An arginine projects from one helix on the surface of 2-dehydro-3-deoxyphosphogluconate aldolase from Actinomycetes, with an aspartate one turn away. Beside this pair lies a mostly nonpolar patch of valine, leucine, proline and alanine, bordered by a glutamate. A 63-residue minibinder is modelled with two helices lying across the site. All structures here are computed, so every effect on binding is a prediction and not a measurement.

Target: MVTRLEPGDRVRSTRIVAIVRDRTGVHLRAACDTLLEAGVSVLEVTTNTPGAAGVVADLIAAGATEVGMGTVRTVEHVRQAADAGASFIVTPTVSLPVGLAAQEAGMRWYPGAATPTEIETAWTAGATAVKVFPAGVLGGVRFIREVRAPLDDIPLIPTGGVRIDDIADYLATGALAVGMGSPLLGDAVASGDLKGLRVRAEAALAAVREATP

Starting binder: MVTYAQLQQLEAARDEVRQELREADRSGSKASKRERKTTARLLKILERYARAYAAELERQARS

Predicted starting complex, target first:
């Protein structure tokens, strides 16, 4: 039996997982650097973003501690993440072979799940925490509150449509963190609007601080 | 509780990686050698879990 890996210190303190996904990847490194400089220090770079594994490796080499790869679907993706030095992987579904392989290689596993059954399946399989996706479509904060009532021992990361204005309410449910894609990133990877990205990153962290007096 | 569906996923992943590693061994480059080493490590993990899940299913069937 695999021993479950615990969530890292950065996800527990900053409570945001930034999801960096872009078809072009043009400003990928600069967007990641901007997030880190602002204090958003848990980064998930998706496998379908051009240059993802290389940027993850470079960030790790530069001292980042909680950078992982998202949209990990195959054992080859696990190999890429392992070789990049990723600290975690995100699977879009509960994929047992991928998750177990990653965990034994020393990477935390955050599977995506929607329903209470899928959430418990992921947890029982050894997940570090479970990404609830797509949270906004499923009912948002209310859905998370309802799911946590019988499953309050499972750390959740609501993901999908989480806006900066929603952060405090999601965290008040007892969620470990929130996963944030385009409401945080906007088009910054494609456009290079790093100033807008920094403003949103700072606002998101301010919302986290206000949720945790 | 281990299920047969979980064992099937592990066995399918194991078999796919075995085939990928046999194909990679034919290429021989240094970059390919590092990638093959990591792939071989992942294969050993999948083999171990497939055996563990098969054994647990047998134990559950006898209880």
């Amino acid at each position: 039996m695999v021993t479950r890996l615990e969530p890292g210190d950065r996800v527990r303190s900053t409570r945001i997982v930034a999801i960096v996904r872009d078809r072009t990847g043009v400003h990928l490194r600069a967007a990641c650097d901007t997030l880190l400089e602002a204090g958003v220090s848990v980064l998930e770079v998706t496998t379908n973003t051009p240059g993802a594994a290389g940027v993850v490796a470079d960030l790790i080499a530069a001292g980042a501690t909680e950078v992982g790869m998202g949209t990990v679907r195959t054992v080859e993706h696990v190999r890429q993440a392992a070789d990049a030095g990723a600290s975690f992987i995100v699977t879009p579904t509960v994929s047992l072979p991928v998750g177990l392989a990653a965990q034994e290689a020393g990477m935390r596993w955050y599977p995506g799940a929607a329903t209470p059954t899928e959430i418990e399946t992921a947890w029982t399989a050894g997940a570090t925490a479970v990404k609830v996706f797509p949270a906004g479509v499923l009912g948002g904060v209310r859905f998370i509150r309802e799911v946590r009532a019988p499953l309050d021992d499972i750390p959740l990361i609501p993901t999908g449509g989480v806006r900066i204005d929603d952060i405090a309410d999601y965290l008040a449910t007892g969620a470990l963190a929130v996963g944030m894609g385009s409401p945080l990133l906007g088009d910054a990877v494609a456009s290079g609007d790093l100033k807008g990205l920094r403003v949103r990153a700072e606002a998101a962290l301010a919302a986290v601080r206000e949720a945790t007096p | 509780m281990v299920t047969y569906a979980q064992l099937q996923q592990l066995e399918a992943a194991r078999d796919e990686v075995r085939q990928e590693l046999r194909e990679a061994d034919r290429s021989g480059s240094k970059a390919s050698k590092r990638e093959r080493k990591t792939t071989a490590r992942l294969l050993k993990i999948l083999e171990r879990y497939a055996r563990a899940y098969a054994a647990e299913l047998e134990r559950q069937a006898r209880s």

Mutations are always in the binder. Each mutant is built on the baseline, the best design so far, and compared with it.

The first mutant changes Glu35 to Gln on the second helix, where the glutamate packs against the target's Arg79 and forms a salt bridge with it. The mutation is predicted to be highly deleterious. Gln35 still lies against Arg79, but the salt bridge is gone, as is another between binder Arg34 and target Asp83. Since the two side chains are similar in size, the negative charge is probably what matters.

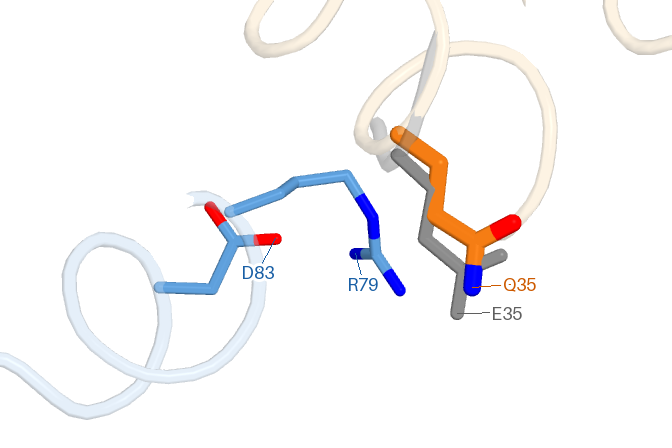
Glu35 to Gln beside target Arg79 and Asp83, with the old side chain gray, the new one orange and target residues blue. These views use one predicted model apiece and draw its polar contacts as dashes; only those that persist from model to model count as bonds in the text.

One turn along, Thr39 only grazes target Arg79. Changing Thr39 to Asp gives a much poorer predicted binder. No reliable pose emerges, so contacts cannot explain the loss, but an acid placed near the arginine evidently need not help.

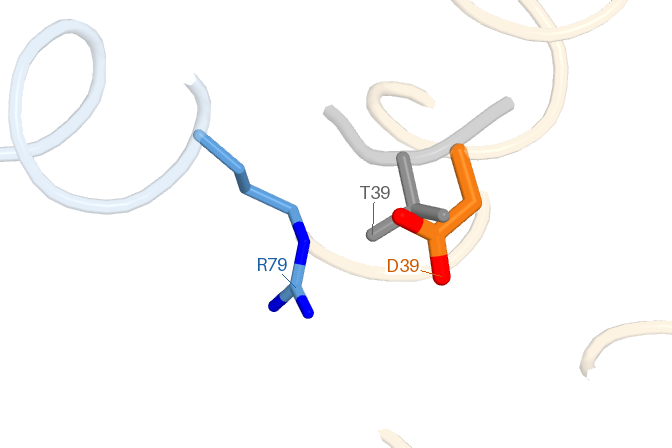
Thr39 to Asp, with target Arg79.

The next mutant combines Glu35 to Ile, Leu42 to Ala and Tyr53 to Trp. Glu35 pairs with target Arg79, Leu42 rests on target Val75, Val78 and Arg79, and Tyr53 covers target Leu96 and Leu100. The set is predicted to be severely damaging, and the binder's placement becomes uncertain. Losing the charge at 35 could suffice, though alanine would also leave a gap at the centre of the interface.

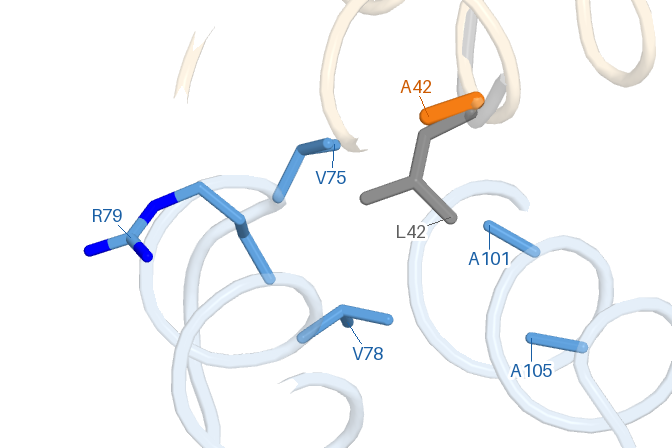
Leu42 to Ala laid onto the baseline pose, with target Val75, Val78, Arg79, Ala101 and Ala105.

Another mutant alters the same three contact residues, with Glu35 to Met, Leu42 to Met and Tyr53 to Ser. The modelled interaction gets far weaker, with no dependable pose. Methionine keeps position 42 nonpolar, but its effect cannot be separated from the loss of the acid at 35 and the ring at 53.

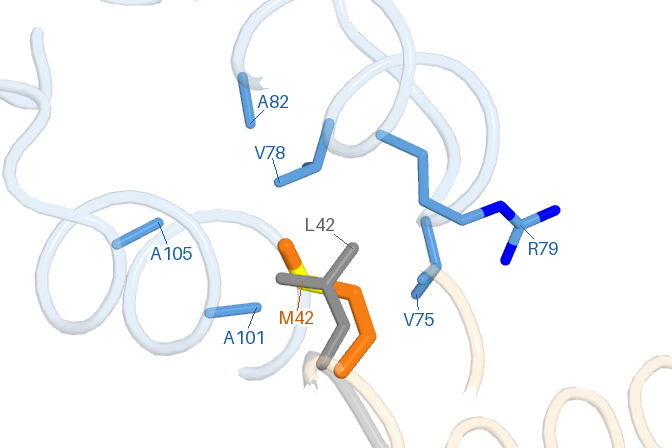
Leu42 to Met, with target Val75, Val78, Arg79, Ala82, Ala101 and Ala105.

Further along the second helix, Ala52 has no lasting contact with the target. Ala52 to Glu is predicted to be beneficial, and this mutant becomes the baseline. Glu52 finds no steady partner either, and binder Arg34 loses its salt bridge with target Asp83, so the contacts do not account for the gain.

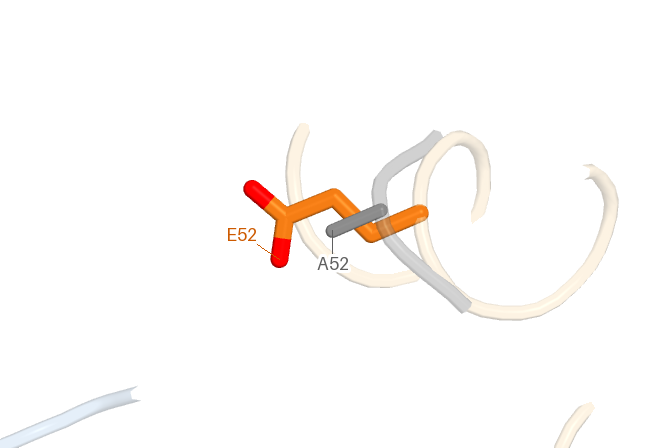
Ala52 to Glu, with no target residue close enough to draw.

Gln6 to Arg, Leu10 to Gln and Thr39 to Ile are then made together. On the first helix, Gln6 touches target Leu96 and Leu10 lies over Leu96 and Pro97, while Thr39 skims Arg79. The result is a far poorer predicted binder that cannot be placed with confidence. Putting polar groups against a nonpolar surface is a plausible cause, although no mutation is tested alone.

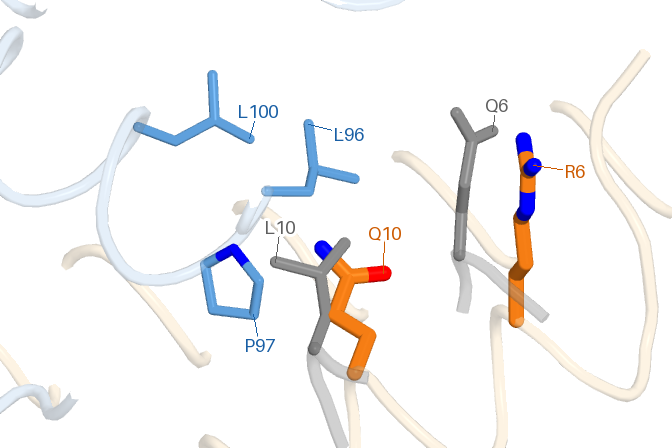
Leu10 to Gln and Gln6 to Arg laid onto the baseline pose, with target Leu96, Pro97 and Leu100.

Near the start of the second helix, a mutant carries Lys33 to Arg, Arg34 to Lys and Lys37 to Ala. Only Arg34 engages the target, packing on Asp83 and hydrogen bonding to its backbone. The combination is predicted to be neutral and is not kept. Lys34 just brushes Asp83 and the other two positions stay clear, which suggests that the backbone hydrogen bond is dispensable.

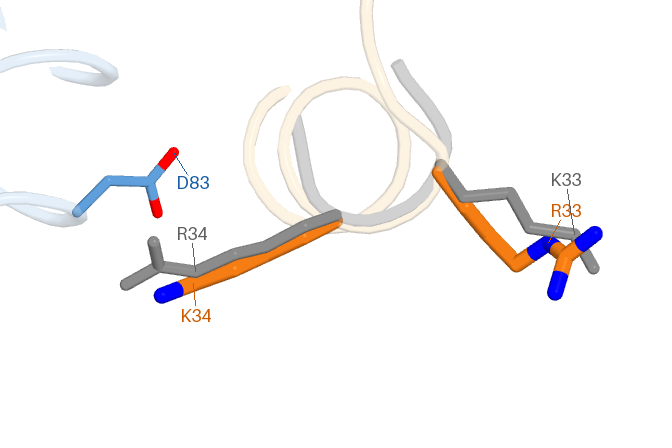
Arg34 to Lys and Lys33 to Arg, with target Asp83.

Arg34 to Lys appears again, now with Gln6 to Met and Tyr49 to Lys. Arg34 and Gln6 meet target Asp83 and Leu96 respectively, and Tyr49 packs on target Leu100 and Glu104, hydrogen bonding to the latter. The modelled interaction gets stronger, and all three mutations enter the baseline. Lys49 keeps that packing, forms a salt bridge with Glu104 and hydrogen bonds to the backbone of target Met1. Met6 rests on Leu96, Lys34 rests on Asp83, and binder Ile45 gains contact with target Ala105. The new charge pair and a more nonpolar neighbour for Leu96 may both help, but the credit cannot be divided.

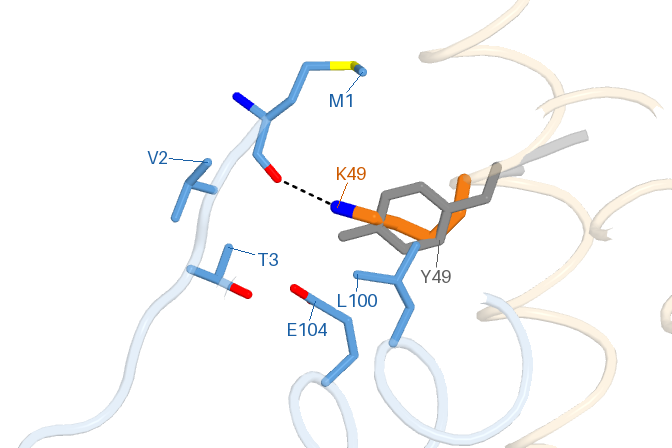
Tyr49 to Lys, with target Met1, Val2, Thr3, Leu100 and Glu104.

The following mutant has Ala13 to Gly, Asp25 to Arg and Glu35 to Gln. Ala13 sits against target Pro97, Asp25 has no regular partner, and Glu35 bridges to target Arg79. These mutations are predicted to be strongly deleterious. Gly13 and Gln35 hardly reach their former partners, and Arg25 stays out of contact. Binder Gln9 gains packing and a hydrogen bond at target Leu96, but Leu10 leaves Pro97, and at Asp83 both the Lys34 contact and the Thr38 hydrogen bond disappear. The missing charge at 35 is again a likely contributor, and glycine may also loosen the first helix.

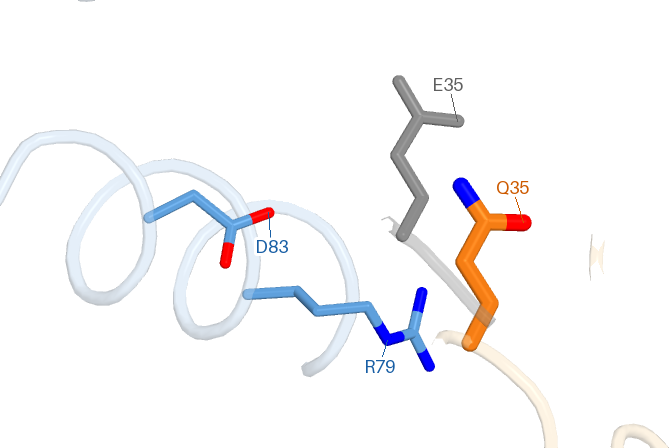
Glu35 to Gln, with target Arg79 and Asp83.

In the current baseline, Glu52 lightly touches target Met1. With Glu52 to His, the modelled interaction weakens sharply. The histidine packs on Met1 and the pose shifts, bringing binder Met6 onto target Thr121, Thr124 and Ala125. Meanwhile binder Leu10, Val17 and Lys34 lose target Pro97, Val75 and Asp83 respectively. The new contacts appear to be poor compensation for the original seating.

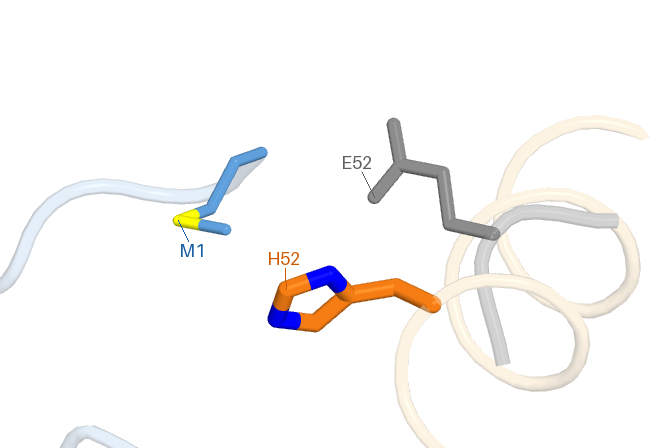
Glu52 to His, with target Met1.

Ile45 to Val shortens a side chain that packs against target Glu104 and Ala105. This mutant is a poorer predicted binder. Val45 reaches only Glu104, and binder Lys34 loses touch with target Asp83. The extra carbon of isoleucine probably helps fill the space beside Ala105.

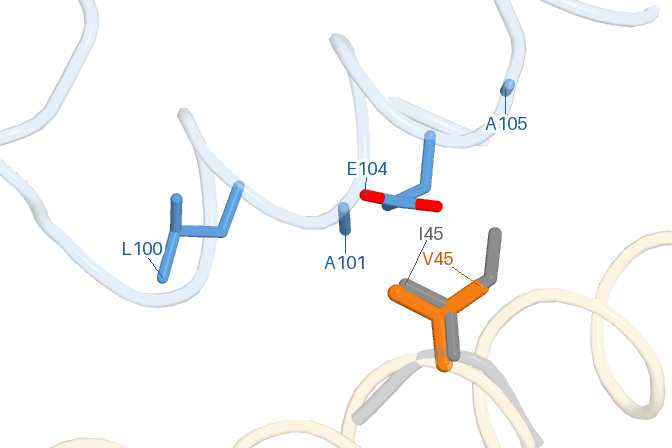
Ile45 to Val, with target Leu100, Ala101, Glu104 and Ala105.

Toward the binder's N-terminus, Met1 to Phe and Val2 to Ile accompany Leu10 to Glu. Binder Met1 grazes target Thr124, binder Val2 packs on target Met1, and Leu10 now spans target Leu96, Pro97 and Leu100. The trio is predicted to be very damaging and yields no trustworthy pose. Burying a carboxylate in that nonpolar cluster is the likeliest cause, though the other mutations may contribute.

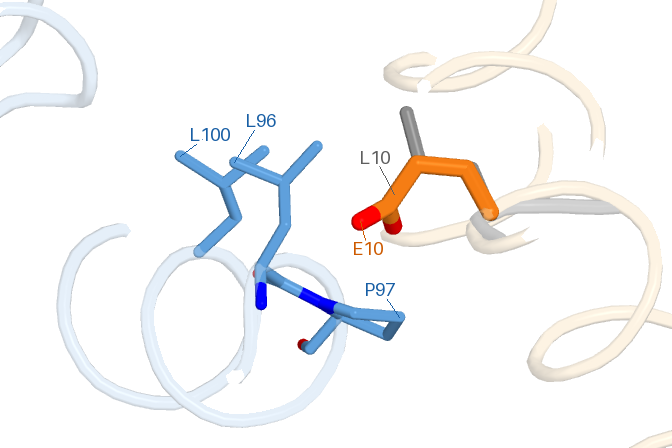
Leu10 to Glu laid onto the baseline pose, with target Leu96, Pro97 and Leu100.

Ile45 to Asp revisits the residue lying on target Glu104 and Ala105. The predicted effect is heavily deleterious, and the pose is no longer well defined. Aspartate would remove nonpolar packing and set a negative charge beside Glu104, which may explain why it fares worse than valine.

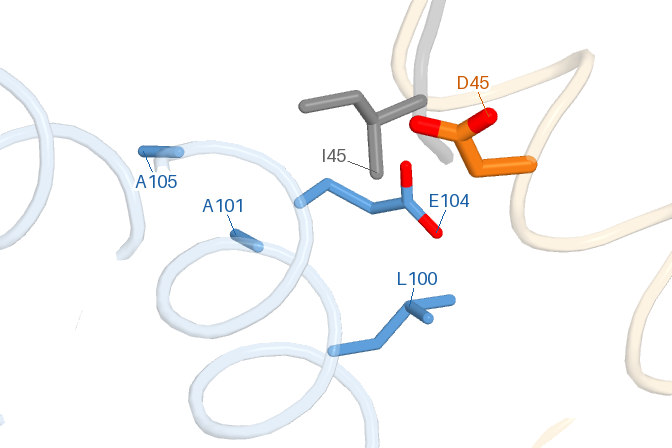
Ile45 to Asp, with target Leu100, Ala101, Glu104 and Ala105.

On the first helix, Gln19 makes no consistent target contact. Gln19 to Ala is predicted to be tolerated, without real gain, and the baseline stands. The alanine also stays off the target, as expected for a position outside the interface.

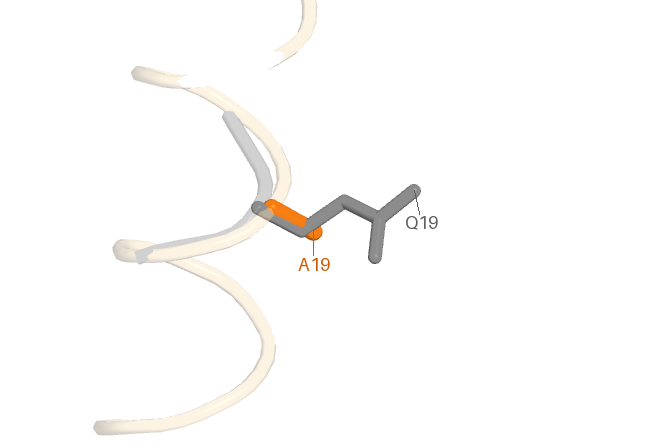
Gln19 to Ala, with no target residue close enough to draw.

Leu46 to Gln replaces a second-helix residue that packs on target Pro97. The mutant is a much poorer predicted binder, with no convincing placement. The proline ring offers a nonpolar face and no hydrogen bond donor, so an amide there would probably be buried without adequate partners.

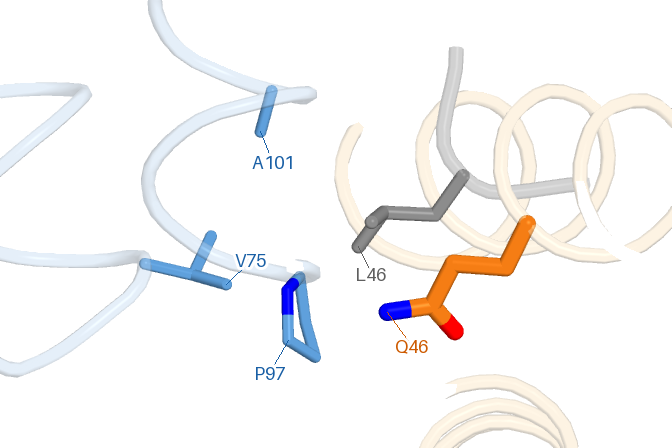
Leu46 to Gln, with target Val75, Pro97 and Ala101.

Another mutant joins Leu42 to Trp, Ile45 to Thr and Leu46 to Trp. Leu42 contacts target Val75, Val78, Arg79 and Ala101, Ile45 contacts Glu104 and Ala105, and Leu46 contacts Pro97. The modelled interaction gets weaker. Both tryptophans touch more of the target and hydrogen bond to its backbone, Trp42 at Ala101 and Trp46 at Pro97, and the binder's N-terminal end gains contacts at target Thr121 and Thr124. However, Thr45 makes only glancing contact, binder Val17 and Lys34 lose their partners, and the Glu35 salt bridge breaks. The large rings may pry those contacts apart, although the smaller residue at 45 could also be responsible.

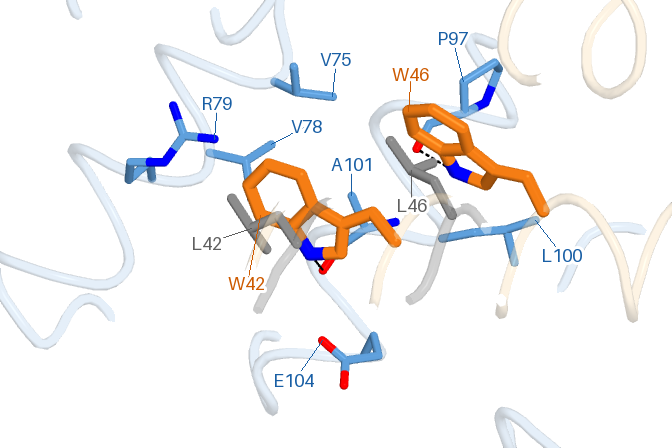
Leu42 to Trp and Leu46 to Trp, with target Val75, Val78, Arg79, Pro97, Leu100, Ala101 and Glu104.

Leu10 to Glu is also combined with Leu42 to Phe and Lys49 to Ala. The two leucines cover the target surfaces around Pro97 and Val78, and Lys49 links target Glu104 and Met1. This combination is predicted to be severely deleterious, leaving the pose unresolved. A buried charge and a lost salt bridge could each explain it, so little can be inferred about phenylalanine at 42.

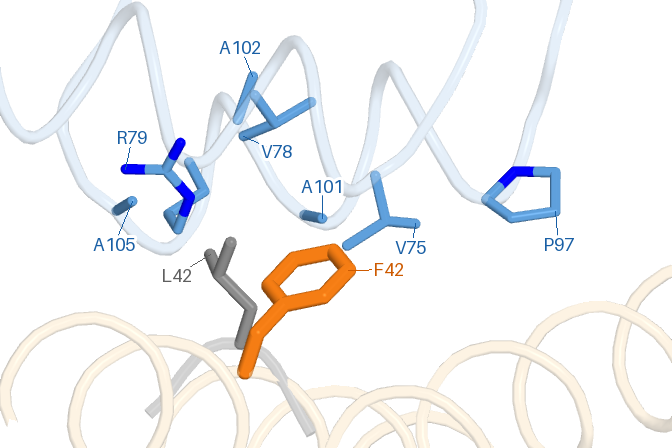
Leu42 to Phe laid onto the baseline pose, with target Val75, Val78, Arg79, Pro97, Ala101, Ala102 and Ala105.

The best design overall carries Gln6 to Met, Arg34 to Lys, Tyr49 to Lys and Ala52 to Glu. It is a far better predicted binder than the starting design, and its interface is modelled with confidence.

Final binder: MVTYAMLQQLEAARDEVRQELREADRSGSKASKKERKTTARLLKILERKAREYAAELERQARS

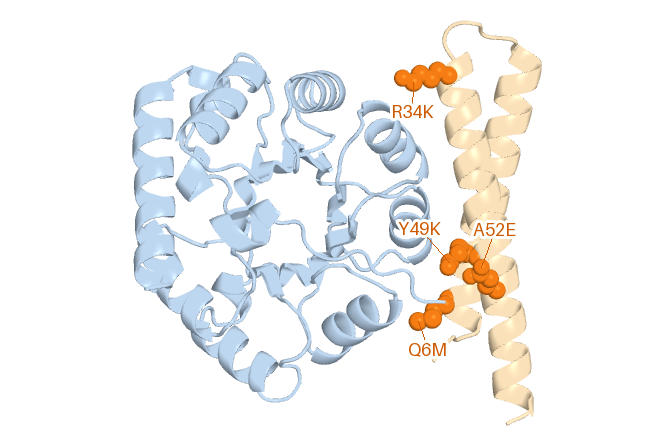
The final complex, with the target pale blue, the binder pale orange and side chains that differ from the start as orange spheres.

For this target, the predictions favor a nonpolar centre with matching charges at either side. In the centre, they favor isoleucine at binder position 45 beside target Ala105 and leucine at 46 on target Pro97. Leucines at 10 and 42 cover the surfaces around target Leu96 and Val78, although neither is mutated alone. On one side, target Arg79 calls for glutamate at 35, while Thr38 hydrogen bonds to target Asp83 and position 34 accepts lysine or arginine. On the other, binder Arg48 and Lys49 pair with target Glu104, with Lys49 and Met6 supported only as part of a combination. Glutamate is preferred at 52 for reasons the contacts leave unclear.

The predictions argue against removing the charge at 35, placing aspartate at 39 or histidine at 52, shortening the side chain at 45, and putting polar or acidic groups into the nonpolar centre. They also give no support to bulkier residues whose added contacts come at the expense of the existing ones.